Q: The target is a DUF4259 domain-containing protein from Delftia, with this sequence: MGTWSTEIFGNDESFHWLGLLERKKDYSLIRESFEEINVAKDSYIEIDLASGALAAAEVIAQAYGHPGSSINIVERIAEWLEFDCIESPSPDLLPMARLAVGRVLRPPCEALEGWQSVEDLEEWCQHVRALQARLNMVS

The starting antibody Fv, numbered sequentially along each chain, is: VH: QVQLVQSGSEVKKPGASVTVSCKASGYNSTAHSYHWVRQAPGQGLEWIGWIYLLLDETNYGQKFEDRVSMTRETSISTAYMELRSLRSDDTAVYYCLTLKYTPDDIRDYWGQGTLVTVSS VL: DIQMTQSPSTLSASVGDRVTITCRASQTIDDSLAWYQQKPGKAPNILIYKASILANGVPARFSGGGSGTEFTLTISGLQPDDFATYYCQQSDIDSFTFGQGTKVEIK

The two are predicted to dock like this:
Amino acid sequence: MGTWSTEIFGNDESFHWLGLLERKKDYSLIRESFEEINVAKDSYIEIDLASGALAAAEVIAQAYGHPGSSINIVERIAEWLEFDCIESPSPDLLPMARLAVGRVLRPPCEALEGWQSVEDLEEWCQHVRALQARLNMVS
Amino acid sequence: QVQLVQSGSEVKKPGASVTVSCKASGYNSTAHSYHWVRQAPGQGLEWIGWIYLLLDETNYGQKFEDRVSMTRETSISTAYMELRSLRSDDTAVYYCLTLKYTPDDIRDYWGQGTLVTVSS
Amino acid sequence: DIQMTQSPSTLSASVGDRVTITCRASQTIDDSLAWYQQKPGKAPNILIYKASILANGVPARFSGGGSGTEFTLTISGLQPDDFATYYCQQSDIDSFTFGQGTKVEIK
């Protein structure tokens, strides 16, 4: 399980999640990713759940016209949204995404741990907050 | 291992302010909440508030909202708690506390405590 | 802030006894409840989190139960080292409140 950048898709967990999504024709994986984290409260959030929630939120942000900056990820999500998924996102997925992203930024959460430096943690936090901002641009 | 080292004891007059520091060592301290808890002589534990260093966010207990400020200096892994408008019933040992979670365990790390005495 | 109420305030017991301490929250906190032990002159130490999960290194004679608004700490077969004050503590993302404490004393 590797991490090679501070970007949201800069790790194996997020790429694995995206591969699972590409085998789906609807938003059920995205909804499940949000539901599980949004009921956690003070429970420990493991890395696969945190990574999945951030990846799912990127899909929602892009579905509403606010894609991220990683071109190869944007193209994979666009392909899924246009050719594989048979549904539009339910409106309740957007507030669920906003809550899930907020939870990932707070302990206890494995995604906050394991960075080699404070600088890397802060850089990752900037990427997550940029996603948060893009979700908040949707009206 | 995480260690929390607090500043030394203080003697203050009513109406003054006090600042207690809590320096964390042993690992990356930025992605943790630091709680402040006090204990008056012979009394129970009372939560004052927390600061989350990564986002520079605070939350204060309702009793303290008007008189407390919590700040941070991340370059030296230090959290600060200022309590203003001191009264004699603010005499207590003040602790900083952080919790470290793993998937199947929890560890609590407490500072050694700082006695603040408020007397005329 | 959520209010946490412990009972009893003081409990007298002998070595070998089973003791139970109760904690009530002013509103539901699901299982977001911890128990701490404090010996005189020392900082507290966590025993149990998520209502029932023992922190690593805590003896199996300690157990926690309950959910929602009512919680218990049970010590089965009280040992000399267990005479201390016990606090319940609720946590959620925003707050961290303690019960008033239960002192367990030698009978």
């Amino acid at each position: 399980m590797g991490t090679w950048s501070t970007e949201i898709f800069g790790n194996d967990e997020s790429f694995h999640w995206l591969g699972l999504l590409e085998r789906k024709k609807d938003y059920s994986l995205i909804r499940e990713s949000f539901e599980e984290i949004n009921v956690a409260k003070d429970s420990y959030i493991e890395i696969d759940l945190a990574s999945g929630a951030l990846a799912a939120a990127e899909v929602i942000a892009q579905a509403y016209g606010h894609p991220g900056s990683s071109i190869n990820i944007v193209e994979r999500i666009a392909e899924w949204l246009e050719f594989d998924c048979i549904e539009s996102p339910s409106p309740d997925l957007l507030p669920m995404a906003r809550l899930a992203v907020g939870r990932v930024l707070r302990p206890p959460c494995e995604a906050l741990e394991g960075w080699q430096s404070v600088e890397d943690l802060e850089e990752w936090c900037q990427h997550v907050r940029a996603l948060q901002a893009r979700l908040n641009m949707v009206s | 291992q995480v260690q929390l080292v607090q500043s030394g004891s203080e003697v203050k007059k009513p109406g003054a302010s006090v600042t207690v520091s809590c320096k964390a060592s042993g690992y990356n301290s930025t992605a943790h909440s630091y709680h402040w808890v006090r204990q008056a002589p012979g009394q129970g534990l009372e939560w004052i508030g927390w600061i989350y260093l990564l986002l520079d966010e605070t939350n204060y207990g309702q009793k303290f909202e008007d008189r407390v400020s919590m700040t941070r200096e991340t370059s030296i892994s230090t959290a600060y708690m200022e309590l203003r408008s001191l009264r004699s019933d603010d005499t207590a040992v003040y602790y900083c506390l952080t919790l470290k979670y793993t998937p199947d365990d929890i560890r609590d790390y407490w500072g050694q405590g700082t006695l603040v005495t408020v007397s005329s | 802030d959520i209010q946490m109420t412990q009972s009893p305030s003081t409990l007298s017991a002998s070595v070998g006894d089973r003791v139970t301490i109760t904690c009530r929250a002013s509103q539901t906190i699901d299982d977001s409840l911890a128990w701490y032990q404090q010996k005189p002159g020392k900082a507290p130490n966590i025993l149990i989190y998520k209502a029932s999960i023992l922190a690593n290194g805590v003896p199996a004679r300690f157990s926690g139960g309950g959910s929602g608004t009512e919680f218990t700490l049970t010590i089965s077969g009280l040992q000399p080292d267990d005479f201390a004050t016990y606090y319940c503590q609720q946590s959620d993302i925003d707050s961290f409140t303690f019960g008033q404490g239960t002192k367990v004393e030698i009978k």

A: Nothing here is measured; all structures and effects on binding are computed predictions.

Q: What happens with heavy-chain L55Q + light-chain I93Y?

A: Predicted binding is greatly reduced. Heavy-chain L55 originally grazes target L105, R106, C125 and R129, while light-chain I93 grazes target K41, R103 and R106. The candidate has no reliable pose, so it is unclear whether the polar glutamine or the bulky tyrosine is responsible. The starting design remains the baseline.

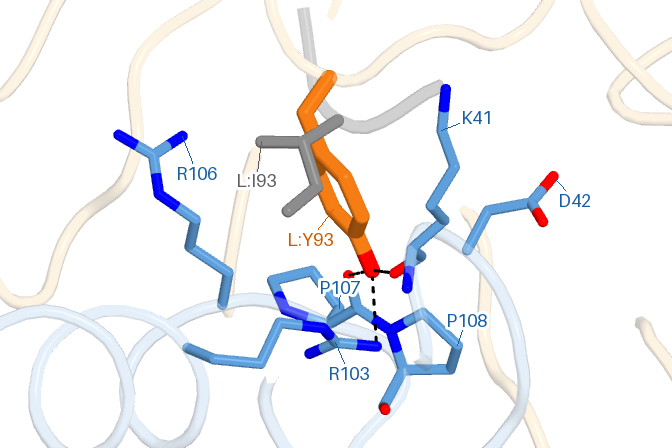
Light-chain I93Y is shown near target K41, R103 and R106, with the old side chain gray, the new one orange and target residues blue. Throughout, dashed lines are the polar contacts of just the one model drawn; the discussion ignores those that don't recur across predictions.

Q: How about heavy-chain N28Y + L54W?

A: This pair is expected to reduce affinity sharply and is dropped. Heavy-chain L54, in CDR-H2, rests against the target's helical L121 and C125, whereas heavy-chain N28 only brushes target V118 and L121. Tryptophan may be too large for that spot, but there is no dependable new pose to check.

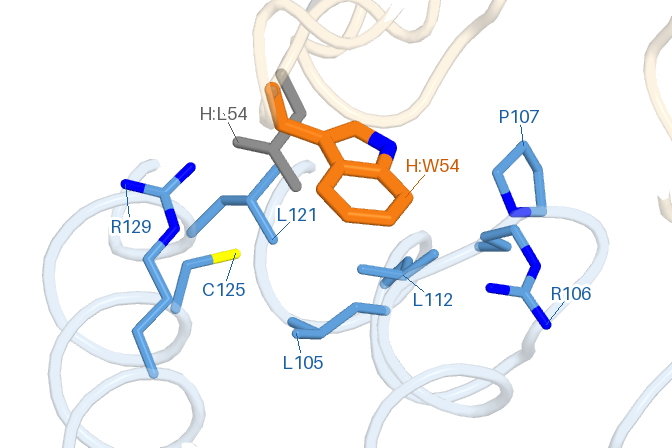
Heavy-chain L54W is shown with target L112, L121 and C125.

Q: And heavy-chain Y52W + light-chain D92H?

A: Predicted binding again falls steeply, so the baseline stays. Heavy-chain Y52 lies against target L105, R106 and P107 and hydrogen-bonds to the backbone of that leucine. Light-chain D92 has no stable contact. Crowding by the larger ring is plausible, though the candidate cannot be placed with confidence.

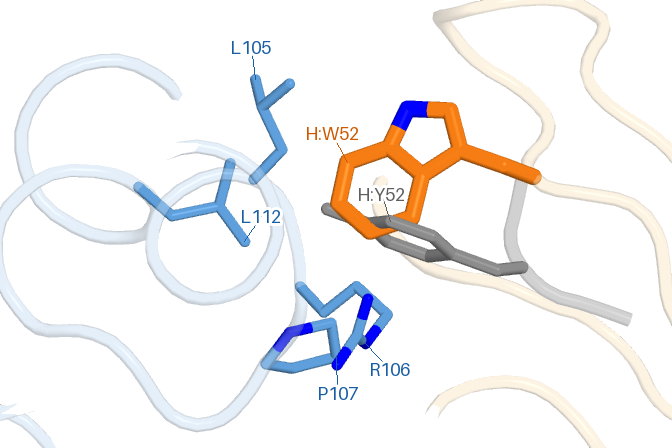
Heavy-chain Y52W is shown with target L105, R106, P107 and L112.

Q: What does heavy-chain S33D + Y52F do?

A: Predicted binding is improved, and this becomes the baseline. In CDR-H1, a serine that grazed target P107 gives way to an aspartate that forms a salt bridge with target R106. Heavy-chain F52, lacking the hydroxyl, loses the backbone hydrogen bond and sits against the nonpolar target P107 and L112.

Heavy-chain A31 also gains contact with target L112, and heavy-chain W50 with target R106, while heavy-chain E57 loses its bridge to that arginine. Both replacements seem suited to their partners, and neither can be credited alone.

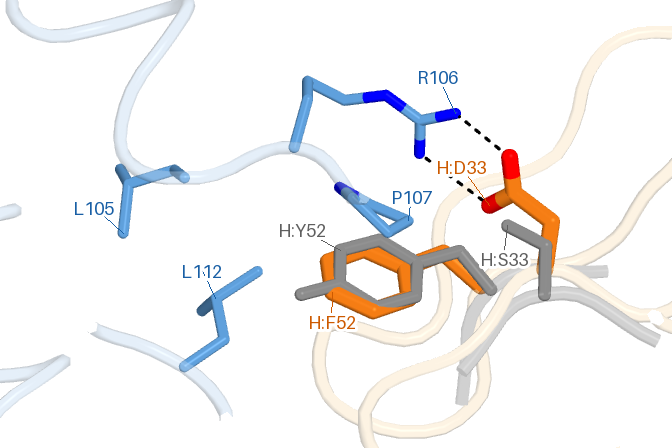
Heavy-chain S33D + Y52F is shown with target L105, R106, P107 and L112.

Q: How does heavy-chain A31S + light-chain S32G fare?

A: A large loss of affinity is expected, and neither replacement is kept. Serine adds polarity where heavy-chain A31 meets target L112, and glycine removes the hydroxyl of light-chain S32, which hydrogen-bonds to target D42. Either could matter, but the new pose is too uncertain to tell.

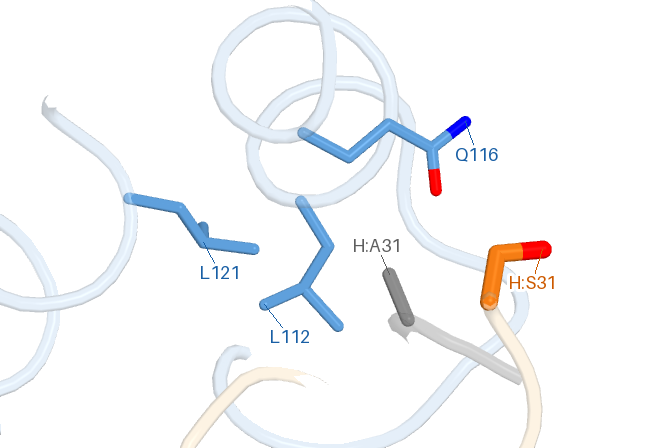
Heavy-chain A31S is shown with target L112, Q116 and L121.

Q: What about light-chain I29V + S32D?

A: Predicted binding is greatly reduced, leaving the baseline in place. In CDR-L1, I29 only skims target K41, but S32D puts an acid where the serine bonds to the acidic target D42. Repulsion is a reasonable inference, although no trustworthy pose shows it.

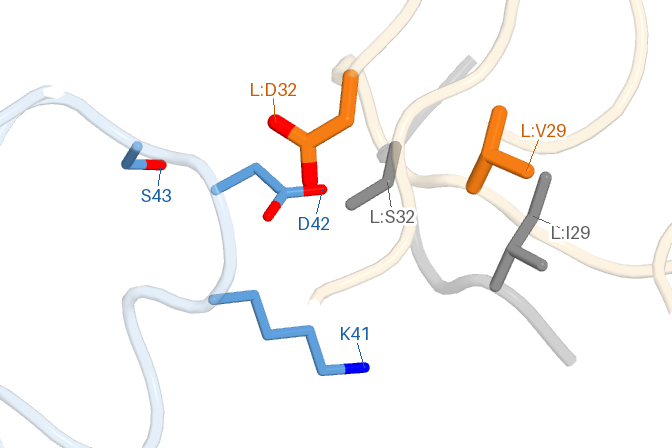
Light-chain I29V + S32D is shown with target K41, D42 and S43.

Q: What comes of heavy-chain N28A + Y101K?

A: It is expected to reduce affinity severely and is set aside. Heavy-chain N28 hardly meets target L121, while Y101, in CDR-H3, lies against target Y44 and P108. A flexible, charged lysine may substitute poorly for a ring among rings, though the new contacts are unresolved.

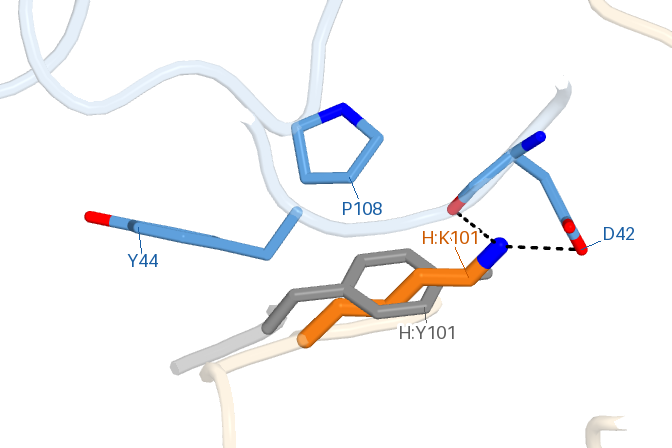
Heavy-chain Y101K is shown with target D42, Y44 and P108.

Q: And light-chain I93L + S95T?

A: Predicted binding is essentially unchanged, so the baseline stays. There, I93 in CDR-L3 contacts target D42 and R103, and its backbone hydrogen-bonds to target R106. The leucine holds none of these steadily, and light-chain position 95 has no lasting contact either way. The lost contacts appear dispensable, for reasons the structure leaves unclear.

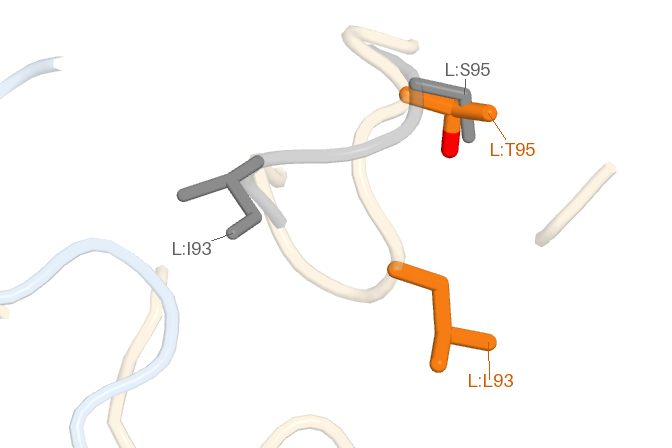
Light-chain I93L + S95T is shown with the old binder laid onto the new pose and no target residue close enough to draw.

Q: How does heavy-chain N28Y + A31M compare?

A: Predicted binding is far weaker, and the candidate is discarded. Heavy-chain A31 fits against target L112, where methionine may lack room. Heavy-chain N28 only grazes target L121, yet tyrosine there has now appeared in two large predicted losses. With no reliable pose, both replacements remain suspect.

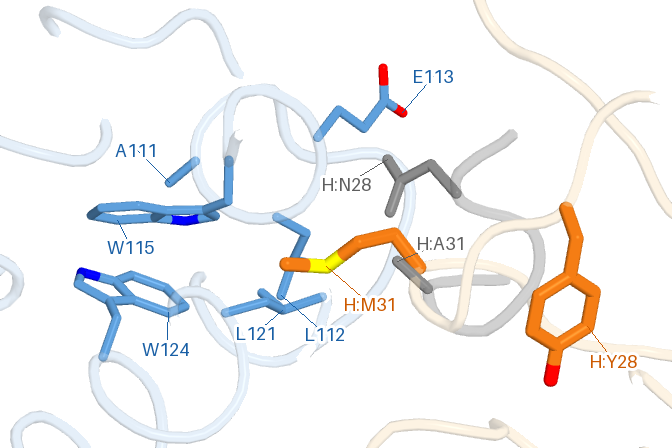
Heavy-chain N28Y + A31M is laid onto the earlier design's pose, near target L112, E113, W115 and L121.

Q: What happens with heavy-chain W50Q + Y101L?

A: Predicted binding is reduced, so both aromatics stay. Heavy-chain Q50 only brushes target R106, which the tryptophan lay against. Heavy-chain L101 keeps target P108 but loses target Y44, and heavy-chain A31 loses target L112. Heavy-chain T102 now meets target Y44 and light-chain Y49 hydrogen-bonds to target D42, but these gains apparently do not make up for the broad ring surfaces.

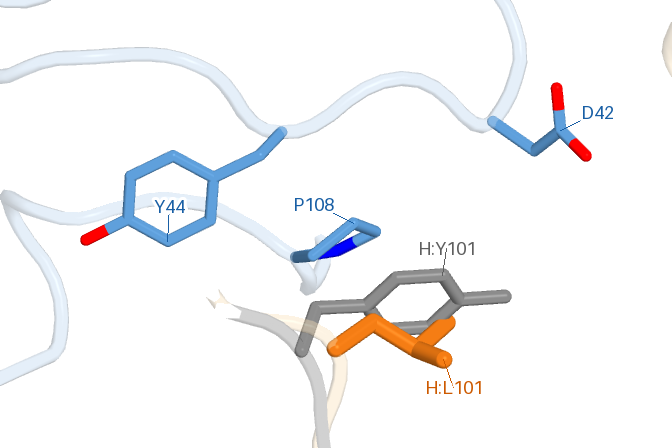
Heavy-chain Y101L is shown with target D42, Y44 and P108.

Q: What about heavy-chain T30L + light-chain F96W?

A: The pair is expected to enhance affinity and is carried forward. Heavy-chain T30 only skims target V118 and L121, whereas leucine settles against that valine, and heavy-chain A31 gains contact with target E113. Light-chain position 96 has no persistent target contact before or after. Better hydrophobic packing is the visible explanation, though an indirect effect of the tryptophan is possible.

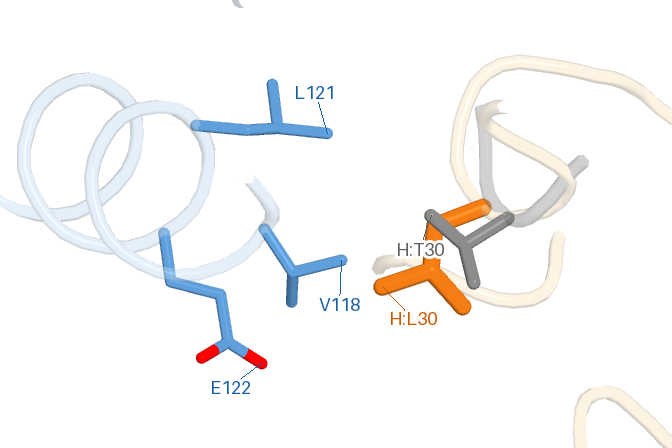
Heavy-chain T30L is shown with target V118, L121 and E122.

Q: And heavy-chain D56G + R107T?

A: Predicted binding is improved, making this the baseline. Neither position, in CDR-H2 and CDR-H3 respectively, steadily touches the target before or after, so direct contacts do not explain it. Heavy-chain E57 does switch its salt bridge from target R129 to target R106. Perhaps the neighboring glycine lets the loop adjust, but its effect is not isolated.

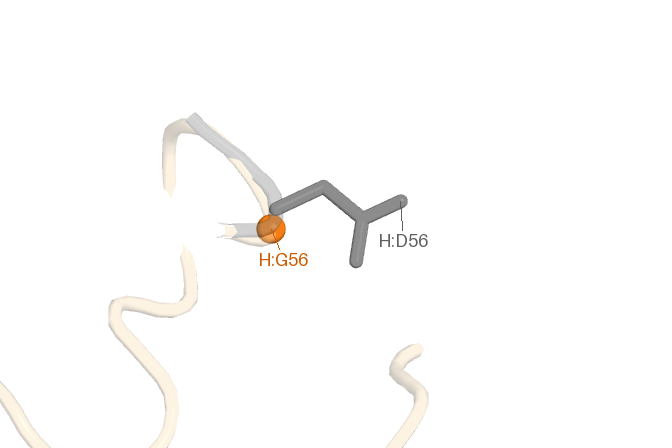
Heavy-chain D56G is shown with no target residue close enough to draw.

Q: What does heavy-chain D33L + D104K do?

A: It leaves predicted binding about the same and is not adopted. Heavy-chain L33 keeps the contact with target P107 but loses the salt bridge to target R106, and heavy-chain position 104 has no stable contact in either form. That bridge therefore seems optional here, possibly because heavy-chain E57 also pairs with the arginine.

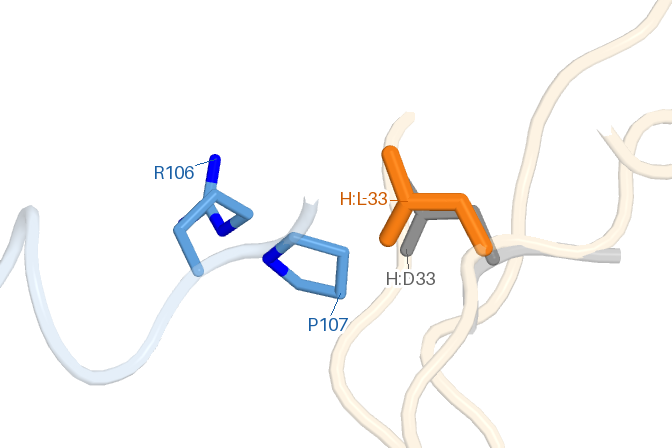
Heavy-chain D33L is shown with target R106 and P107.

Q: How does heavy-chain F52T + light-chain D92Y fare?

A: Expected affinity drops greatly, and the baseline holds. Threonine removes the ring that covers target P107 and L112, while tyrosine removes the charge that light-chain D92 now pairs with target K41. Either loss could be costly, and no credible pose emerges to separate them.

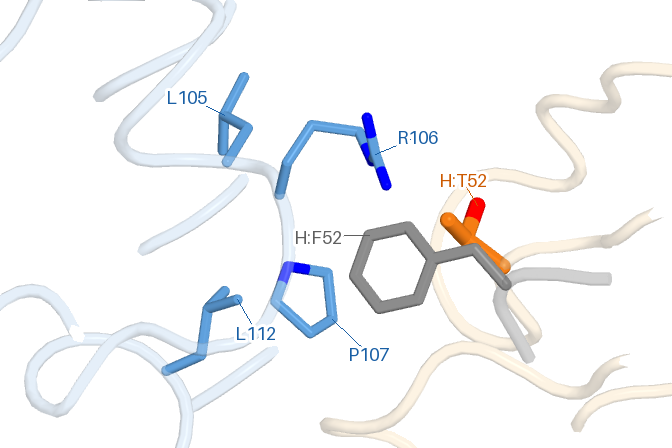
Heavy-chain F52T is shown with target L105, R106, P107 and L112.

Q: What about heavy-chain H32Y + D33E?

A: Predicted binding is reduced, so neither is kept. Heavy-chain Y32 contacts target E113 as the histidine does. Heavy-chain E33 retains the contact with target P107 and the bridge to target R106, and also lies against that arginine, but heavy-chain E57 loses its own bridge there. The longer acid may disturb how the arginine is shared, or the larger ring may fit less well.

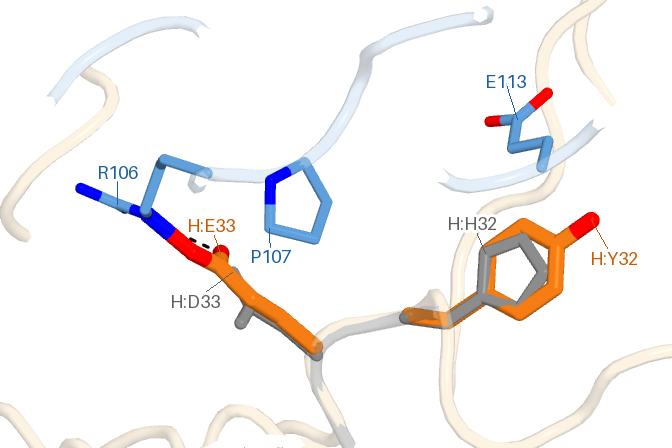
Heavy-chain H32Y + D33E is shown with target R106, P107 and E113.

Q: Which design is best overall?

A: It carries heavy-chain T30L + S33D + Y52F + D56G + R107T and light-chain F96W. Its predicted binding is greatly improved over the start, and its interface is confidently modelled.

Its sequence is: VH: QVQLVQSGSEVKKPGASVTVSCKASGYNSLAHDYHWVRQAPGQGLEWIGWIFLLLGETNYGQKFEDRVSMTRETSISTAYMELRSLRSDDTAVYYCLTLKYTPDDITDYWGQGTLVTVSS VL: DIQMTQSPSTLSASVGDRVTITCRASQTIDDSLAWYQQKPGKAPNILIYKASILANGVPARFSGGGSGTEFTLTISGLQPDDFATYYCQQSDIDSWTFGQGTKVEIK

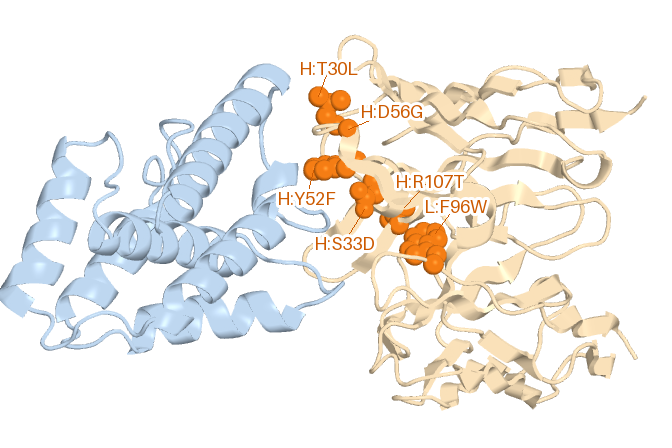
The whole final complex is shown with the target pale blue, the binder pale orange and side chains that differ from the start as orange spheres.

Q: What does this target want from a binder?

A: The predictions favor nonpolar heavy-chain side chains of fitting size: L30 on target V118, a small A31 on target L112 and E113, F52 on target P107 and L112, and L54 and L55 around target C125. They also favor heavy-chain aromatics, W50 against target R106 and Y101 against target Y44 and P108. Heavy-chain D33 and E57 supply acids for target R106, although leucine appears tolerated in place of the aspartate.

On the light chain, they favor polar partners: D30 and D92 for target K41, and K50, S32 and S91 for target D42.

Because replacements come in pairs, the cautions are inferences. The predictions argue against extra bulk at heavy-chain 28, 31 and 54, a much larger or smaller residue at heavy-chain 52, losing the rings at heavy-chain 50 and 101, and placing an acid beside target D42.